Side-chain swaps in an antibody Fv against Prp

The starting design is an antibody Fv modelled against Prp, a ribosomal processing cysteine protease from Lactobacillaceae. Its heavy-chain CDR-H3 lies between target helices and loops, while the light chain meets a helix and a strand. No experimental measurements are involved: all structures and outcomes are computational predictions.

Target: MIQATFEHDDANRIVGFKLTGHADSGPYGSDIVCAAVSALSISTVNGLSTVASVTPIVVSKPDEGGFLSLRMPPVDDYIQERISQALLQSFENGLLDVEKQYSDYILIR

Starting design: VH: EVQLVESGGGLVQPGGSLRLSCAASGFKSSSYIMHWVRQAPGKGLEWVAYISTSSGSTSYADSVKGRFTISADTSKNTAYLQMNSLRAEDTAVYYCARASPWFPFLPYYWGQGTLVTVSS VL: DIQMTQSPSSLSASVGDRVTITCRASQSISINLAWYQQKPGKAPKLLIYSAFLLNSGVPSRFSGSRSGTDFTLTISSLQPEDFATYYCQQHLSTPLTFGQGTKVEIK

This is the structural model for those sequences.
């Protein structure tokens, strides 16, 4: 099962996320969920850099283990903060939609 | 420690057959994609085929369709490439390379390769 | 099929030099671009994937960037162990396709 964990600060802003889990031998749906989660997460990382002009701290492995960990740096600029949160919230909502359709394969915490 | 070890390469005449094996050890997941990628001497990399061990889905490069068959035996942690109707242009080092369902078309770990020489 | 056009085919450089290698996709691949390093007699080693992400254990002097369908691998300060052939590969779809390679040689 894929695990997605979002970290929030005291103002309920998303300040990080972590994606982990293994694709097991099993139903065809596991390949689709991994592909969807991968596409959404990498697009969000890219958007934080190219659209929000924010450089997050990213740790990633392309193997079957822990896949992607992101932590936001301090963001003092109001516009950069707004764009960053829109991207991160859109990502979280996208994963919740995947979980709704494929609840046996992914869990959002 | 993870390993991918290719075997079964050698010298074969045009029209002949070979079966390559890719034995995996040390990997934790049984759900993965195995690719075969080849490299002719002094040339670049050419993708040959893949198999998904979870779905059994396969795909082949046009240059090998109908001649090569990829398979996997997950109980033995081994993938195979059956090569029939071999031609001189199939001469290459053949690598097996493993990808995860996270990145099904991104080989992240490669074996050492096995040489196939197709010559009269 | 998605064609990957890599340039230059070879270059000569000295230790400490900044080296730039480019790769162009024949159509949009979004960020689905990997860079490999290959030394003679060895298998390719994954350096960068998703255009920007460093594989584990890869030195920080390696970086990747993207402008549309143009992708760049940069080595900020070339080291003796970096003399090798470099390949780009699109990882969007089958068939997997590689650039023709760039050989980085000692000047």
């Amino acid at each position: 099962m894929i695990q997605a964990t979002f970290e929030h600060d005291d103002a309920n802003r998303i300040v990080g996320f972590k994606l982990t889990g293994h694709a097991d031998s099993g139903p065809y749906g596991s390949d689709i969920v991994c592909a969807a989660v991968s596409a959404l997460s990498i697009s969000t990382v890219n958007g934080l850099s190219t659209v929000a002009s924010v450089t997050p701290i990213v740790v990633s492995k392309p193997d079957e283990g822990g896949f992607l960990s992101l932590r936001m740096p301090p963001v003092d600029d109001y516009i950069q903060e707004r764009i960053s949160q829109a991207l991160l919230q859109s990502f979280e909502n996208g994963l919740l939609d995947v979980e709704k359709q494929y609840s046996d394969y992914i869990l959002i915490r | 420690e993870v390993q991918l070890v290719e075997s079964g390469g050698g010298l074969v005449q045009p029209g002949g057959s070979l079966r390559l094996s890719c034995a995996a050890s040390g990997f934790k997941s049984s759900s993965y994609i195995m690719h075969w990628v080849r490299q002719a001497p002094g040339k670049g990399l050419e993708w040959v085929a893949y198999i998904s061990t979870s779905s059994g889905s396969t795909s082949y490069a046009d240059s090998v369709k109908g001649r090569f068959t990829i398979s996997a035996d997950t109980s033995k942690n081994t993938a195979y490439l059956q090569m029939n109707s071999l031609r001189a242009e199939d001469t290459a080092v053949y690598y097996c390379a493993r990808a995860s369902p996270w990145f099904p078309f991104l080989p992240y770990y490669w074996g050492q390769g096995t040489l196939v020489t197709v010559s009269s | 099929d998605i064609q990957m056009t890599q340039s230059p085919s070879s270059l000569s450089a000295s230790v400490g030099d900044r080296v730039t290698i480019t790769c162009r996709a024949s159509q949009s691949i979004s960020i689905n671009l990997a860079w490999y390093q290959q030394k003679p007699g060895k298998a390719p080693k994954l350096l960068i994937y998703s255009a920007f992400l460093l594989n584990s254990g890869v030195p920080s002097r390696f970086s990747g960037s993207r402008s549309g369908t143009d992708f760049t691998l940069t080595i900020s300060s070339l080291q003796p162990e970096d003399f090798a052939t470099y390949y780009c590969q699109q990882h969007l779809s089958t068939p997997l396709t590689f650039g023709q390679g760039t050989k980085v040689e000692i000047k």

Numbering is sequential along each chain. Heavy-chain W102 and F103 rest on a nonpolar patch that includes target V37, I42 and F67. Heavy-chain R98, S100 and Y108 meet the target's P62–E64 loop, and the light chain covers target I42, N46, S60 and P62. Each variant is compared with the parent, the best design so far.

1. Q: Heavy-chain S30Q/S52R changes a CDR-H1 serine with no lasting target contact and a CDR-H2 serine that grazes target D31. These swaps would impair predicted recognition. True? A: Not true; predicted recognition improves, and this variant becomes the parent. Q30 still has no steady partner and R52 only brushes target D31, so the contacts do not explain the gain, and neither swap can be credited alone.

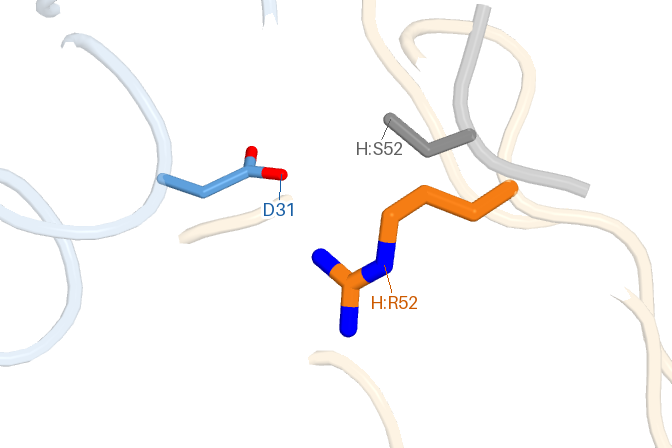
Heavy-chain S52R beside target D31, with the old side chain gray, the new one orange and the target blue. Throughout, dashed lines are the polar contacts of just the one model drawn; the text follows the consensus of the predictions, so the two can differ.

2. Q: In CDR-L2, light-chain L54 just reaches target S60, and N55 skims target P62. Does L54Y/N55F make a better or a worse binder? A: A worse one, by prediction, so the parent stays. F55 settles against target P62, but Y54 holds no contact. Heavy-chain W102 trades target E64 and G66 for F67, suggesting that the added bulk shifts the fit of CDR-H3.

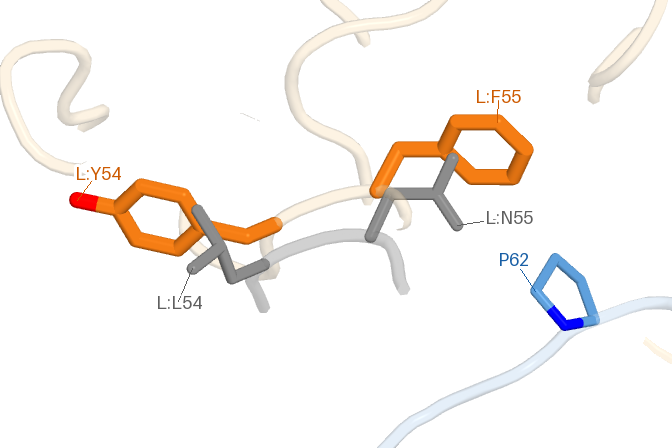
Light-chain L54Y/N55F with target P62.

3. Q: Light-chain framework residue Y49 hydrogen-bonds to target S60 and the K61 backbone, and lies against P62. Weaker or stronger: the binder with Y49F? A: Stronger in the model, and the swap is kept. F49 gives up those bonds and rests on target S60 and P62, while the backbone of light-chain L54 gains a hydrogen bond to S60. Removing the hydroxyl may let CDR-L2 sit better against this strand.

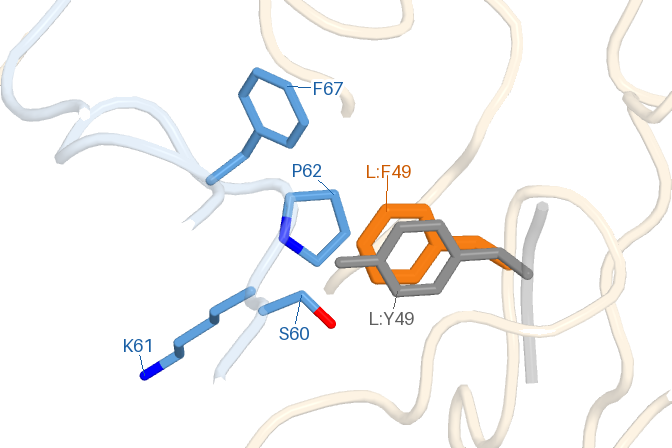
Light-chain Y49F with target S60, K61, P62 and F67.

4. Q: Light-chain F52, in CDR-L2, leans on N46 in a target helix. Would you expect F52W to loosen the binder's hold? A: Yes, the predicted hold loosens, and F52 stays. W52 touches the same residue, and heavy-chain S54 even gains a hydrogen bond to target D31. The larger ring finds no new partner, but the contacts leave the loss unexplained.

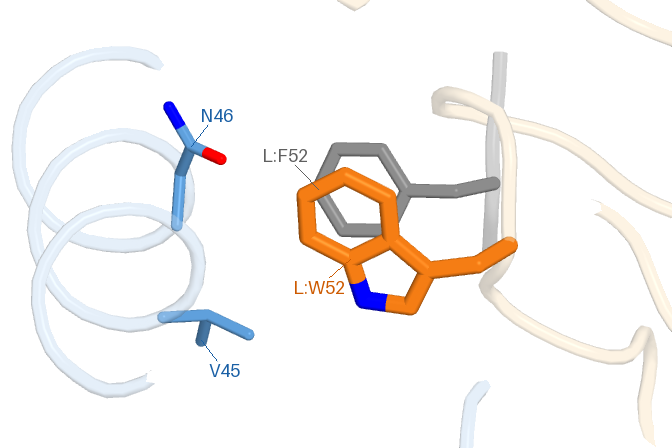
Light-chain F52W with target V45 and N46.

5. Q: Heavy-chain S100, in CDR-H3, hydrogen-bonds to the target P62 backbone and touches D63 and E64. Light-chain L54 bonds through its backbone to target S60. Is the binder improved by heavy-chain S100R with light-chain L54N? A: It appears not; predicted binding is far worse, and both swaps are dropped. The Fv cannot be placed reliably, so no new contacts can be read. Arginine may crowd the target loop, though this variant cannot separate the swaps.

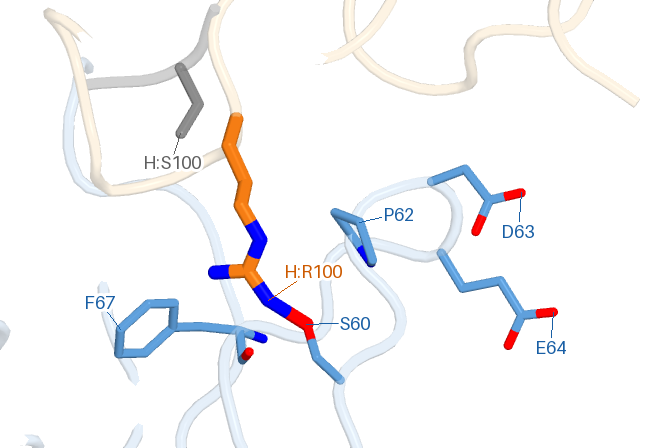
Heavy-chain S100R with target S60, P62, D63, E64 and F67.

6. Q: Heavy-chain Y108, in CDR-H3, lies along target P62, D63 and E64 and hydrogen-bonds to E64. If the Y108H variant were made, would it lose grip? A: Yes, its computed grip loosens, and the parent stands. H108 touches only target K61 and P62. The shorter ring probably cannot reach E64, and a new hydrogen bond from heavy-chain Y109 to target D63 does not make up the difference.

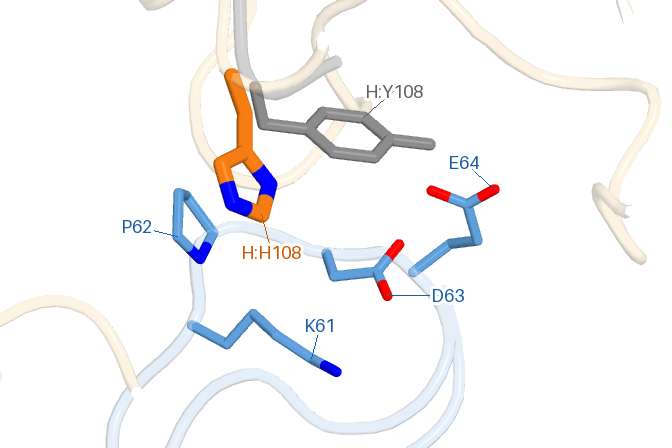
Heavy-chain Y108H with target K61, P62, D63 and E64.

7. Q: Light-chain F49 rests on target S60 and P62, and the backbone of light-chain L54 bonds to S60. F49Y/L54I would impair predicted recognition. True? A: True, it is impaired in the model, and neither swap is kept. Y49 hydrogen-bonds to target S60 and K61 again, but light-chain I54 and S56 lack the parent's backbone bonds to S60. The hydroxyl may compete with that backbone pairing, although L54I could also contribute.

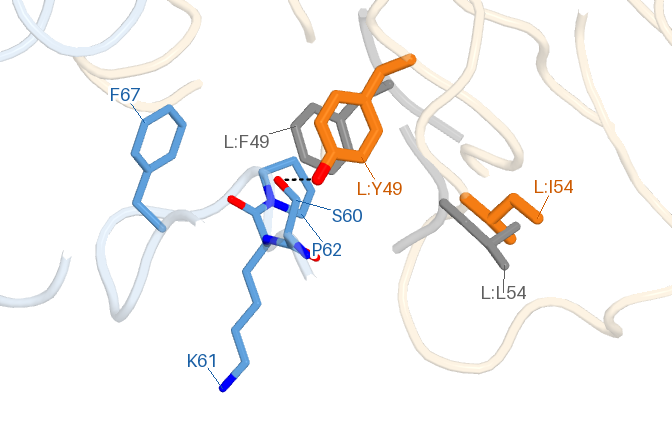
Light-chain F49Y/L54I with target S60, K61, P62 and F67.

8. Q: Heavy-chain S100 and Y108 both touch and hydrogen-bond to the target's P62–E64 loop. Does S100G/Y108R give a better or a worse binder? A: A far worse one is predicted, and the parent is unchanged. No trustworthy binding arrangement emerges. Losing both the serine hydroxyl and the tyrosine ring plausibly leaves the loop unsupported, but each swap's share is unknown.

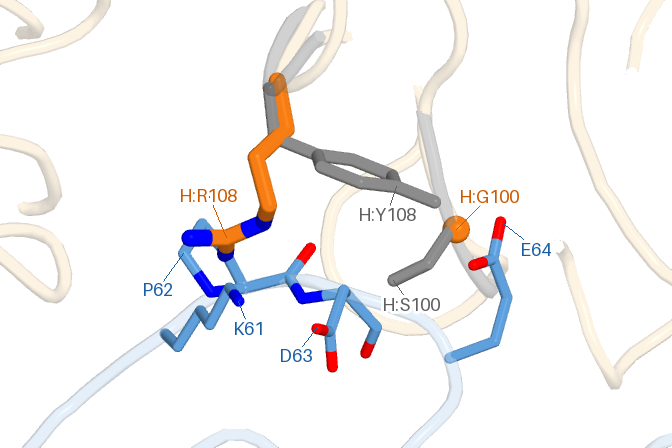
Heavy-chain S100G/Y108R laid onto the parent's pose, with target K61, P62, D63 and E64.

9. Q: Heavy-chain Y108 offers its ring to the target loop and a hydrogen bond to target E64. Weaker or stronger: the binder with Y108F? A: Weaker, as computed, so tyrosine stays. F108 still covers target P62, D63 and E64, but the hydrogen bond is gone, and heavy-chain W102 loses touch with target C34. Since only the hydroxyl is removed, its bond to the carboxylate likely matters.

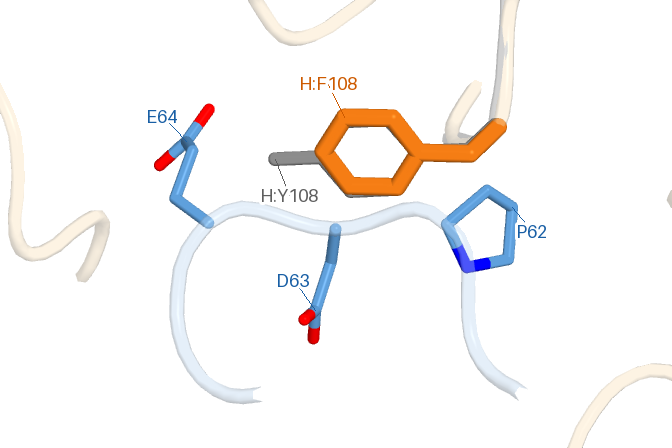
Heavy-chain Y108F with target P62, D63 and E64.

10. Q: Heavy-chain S100 sits against target D63 and E64 while bonding to the P62 backbone. Would you expect S100H to loosen the hold? A: Yes, the predicted hold loosens greatly, and the swap is discarded. The model finds no dependable placement for the Fv. An imidazole ring is probably too large for the space serine occupies.

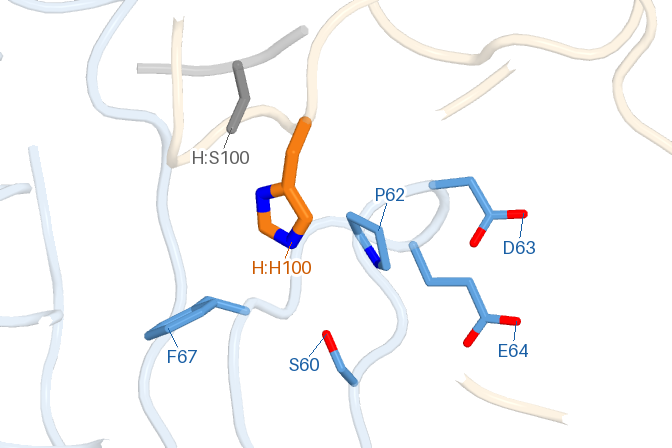
Heavy-chain S100H with target S60, P62, D63, E64 and F67.

11. Q: In the current parent, heavy-chain R52 of CDR-H2 forms a salt bridge with target D31. Is the binder improved by R52H? A: It appears not; predicted binding is about the same, and R52 remains. H52 only grazes target D31, and heavy-chain W102 loses contact with target S38. The salt bridge seems to add little, perhaps because pairing these charges costs them favorable contact with water.

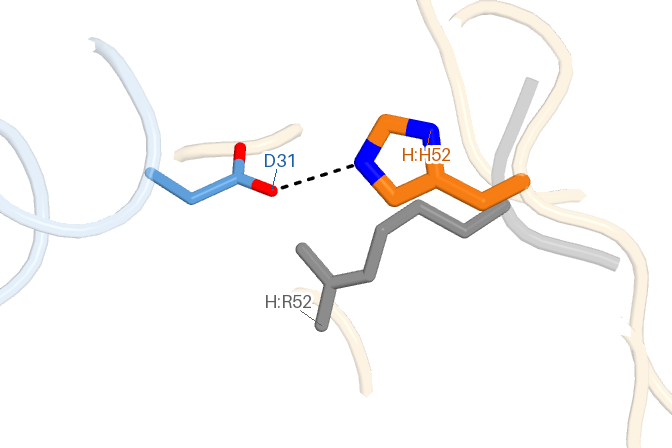
Heavy-chain R52H with target D31.

12. Q: Heavy-chain S29, in CDR-H1, hydrogen-bonds to target H22 and touches E64. If the S29R variant were made, would it lose grip? A: Yes, its modelled grip loosens, so serine stays. R29 forms a salt bridge with target D24, lies against H22 and bonds through its backbone to E64. However, the H22 hydrogen bond disappears, and heavy-chain S31 comes off target D24. Accommodating the long side chain may cost more than its contacts return.

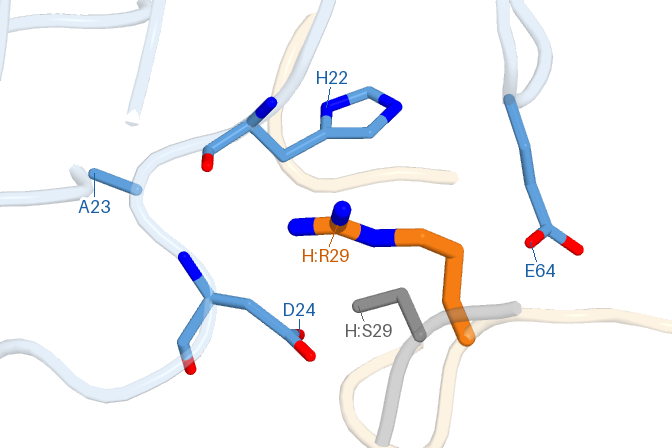
Heavy-chain S29R with target H22, A23, D24 and E64.

13. Q: Heavy-chain R98, at the base of CDR-H3, forms a salt bridge with target E64. R98G would impair predicted recognition. True? A: True, computed recognition suffers, and R98 is retained. Glycine makes no steady contact, and heavy-chain S100 loses its bond to the target P62 backbone. Target E64 instead bonds to the backbone of heavy-chain K28 and S29. The arginine probably both pairs the charge and positions the loop.

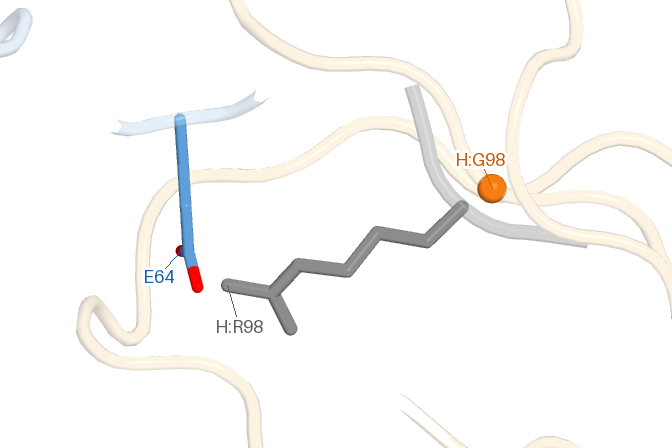
Heavy-chain R98G with target E64.

14. Q: Heavy-chain S100 bonds to the target P62 backbone and touches D63 and E64. Does S100R by itself make a better or a worse binder? A: A much worse one, by prediction, and the parent stays. The complex is too uncertain for its contacts to be read. This swap is therefore damaging without light-chain L54N, and size likely outweighs any attraction to the acidic loop.

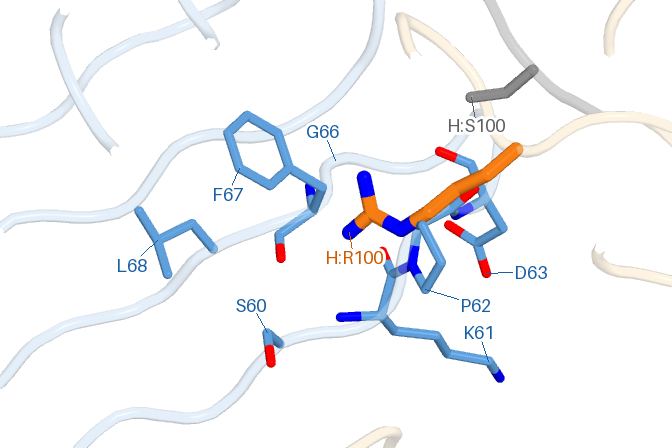
Heavy-chain S100R laid onto the parent's pose, with target residues including S60, P62, D63 and F67.

15. Q: Heavy-chain S31, in CDR-H1, rests against D24 in a target loop. Weaker or stronger: the binder with S31F? A: Stronger, as predicted, and this variant becomes the parent. F31 also rests on target D24, and no contacts change elsewhere. The ring may cover more of the loop's surface, though the contacts alone do not account for the gain.

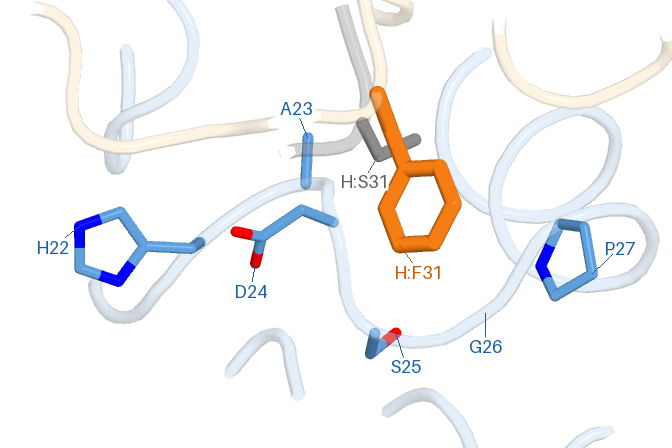
Heavy-chain S31F with target H22 through P27, including D24.

16. Q: Light-chain I31, in CDR-L1, touches I42 in a target helix. Would you expect I31F to loosen the hold? A: No, the predicted hold tightens, and the swap is carried forward. F31 spans target I42 and N46. Light-chain F52 gains target V45, while light-chain L53 leaves I42. The broad ring probably covers this partly nonpolar helix face better than isoleucine does.

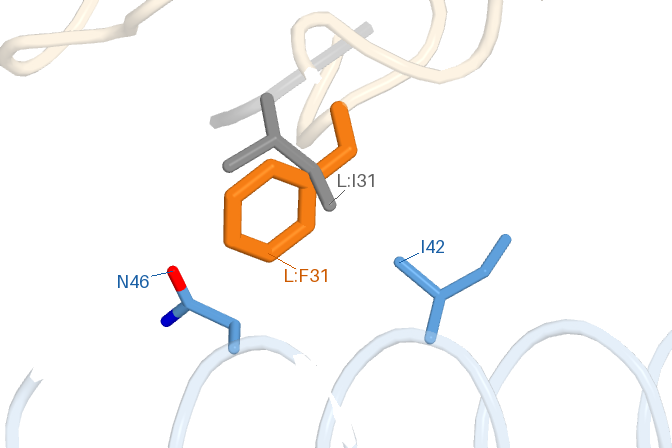
Light-chain I31F with target I42 and N46.

17. Q: Heavy-chain S100 now hydrogen-bonds to the backbone of target P62 and D63, and touches D63 and E64. Is the binder improved by S100V? A: It appears not; predicted binding worsens, and serine stays. V100 fits against the loop but has no hydroxyl for those bonds. Heavy-chain Y108 loses target D63 and E64, and E64 gains contacts with CDR-H1. A compact side chain seems insufficient here without hydrogen bonding.

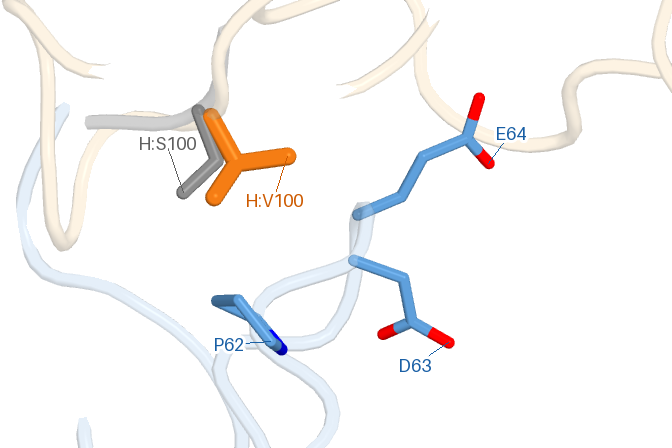
Heavy-chain S100V with target P62, D63 and E64.

The best design overall is variant 16, which carries heavy-chain S30Q/S31F/S52R and light-chain I31F/Y49F. It is predicted to bind far better than the starting design, and its interface is modelled with confidence.

Final design: VH: EVQLVESGGGLVQPGGSLRLSCAASGFKSQFYIMHWVRQAPGKGLEWVAYIRTSSGSTSYADSVKGRFTISADTSKNTAYLQMNSLRAEDTAVYYCARASPWFPFLPYYWGQGTLVTVSS VL: DIQMTQSPSSLSASVGDRVTITCRASQSISFNLAWYQQKPGKAPKLLIFSAFLLNSGVPSRFSGSRSGTDFTLTISSLQPEDFATYYCQQHLSTPLTFGQGTKVEIK

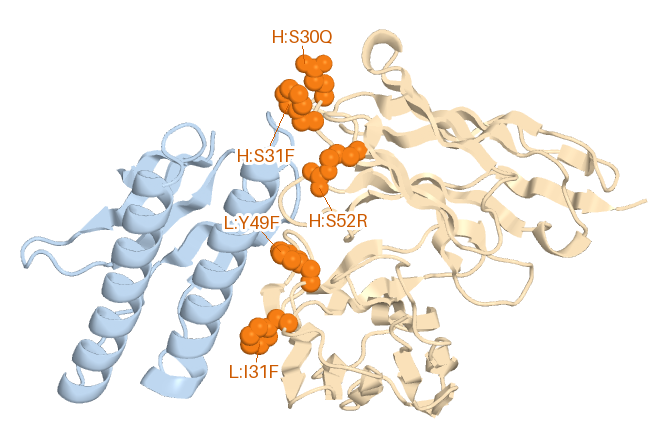
The final complex, with the target pale blue, the binder pale orange and side chains that differ from the start as orange spheres.

The predictions favor a precise polar fit around the target's P62–E64 loop. That means a small hydrogen-bonding serine at heavy-chain 100, an arginine at heavy-chain 98 to pair with target E64, and a tyrosine at heavy-chain 108 to supply both ring and hydroxyl. Heavy-chain W102 and F103 cover the nonpolar patch around target V37, I42 and F67, although no variant tests them.

Around this core, the predictions favor phenylalanine: at light-chain 31 and 52 against the helix bearing target I42 and N46, at heavy-chain 31 against the target's H22–D24 loop, and at light-chain 49, where it accompanies backbone pairing of CDR-L2 with target S60. Heavy-chain R52 bridges to target D24 and D31 in the final model, but histidine does about as well when tried.

The changes to avoid, by these predictions, are bulk at heavy-chain 100 above all, loss of the side-chain bonds to target E64, arginine at heavy-chain 29, tryptophan at light-chain 52, and paired aromatics at light-chain 54 and 55. An added salt bridge or hydrogen bond need not help when it displaces contacts already in place.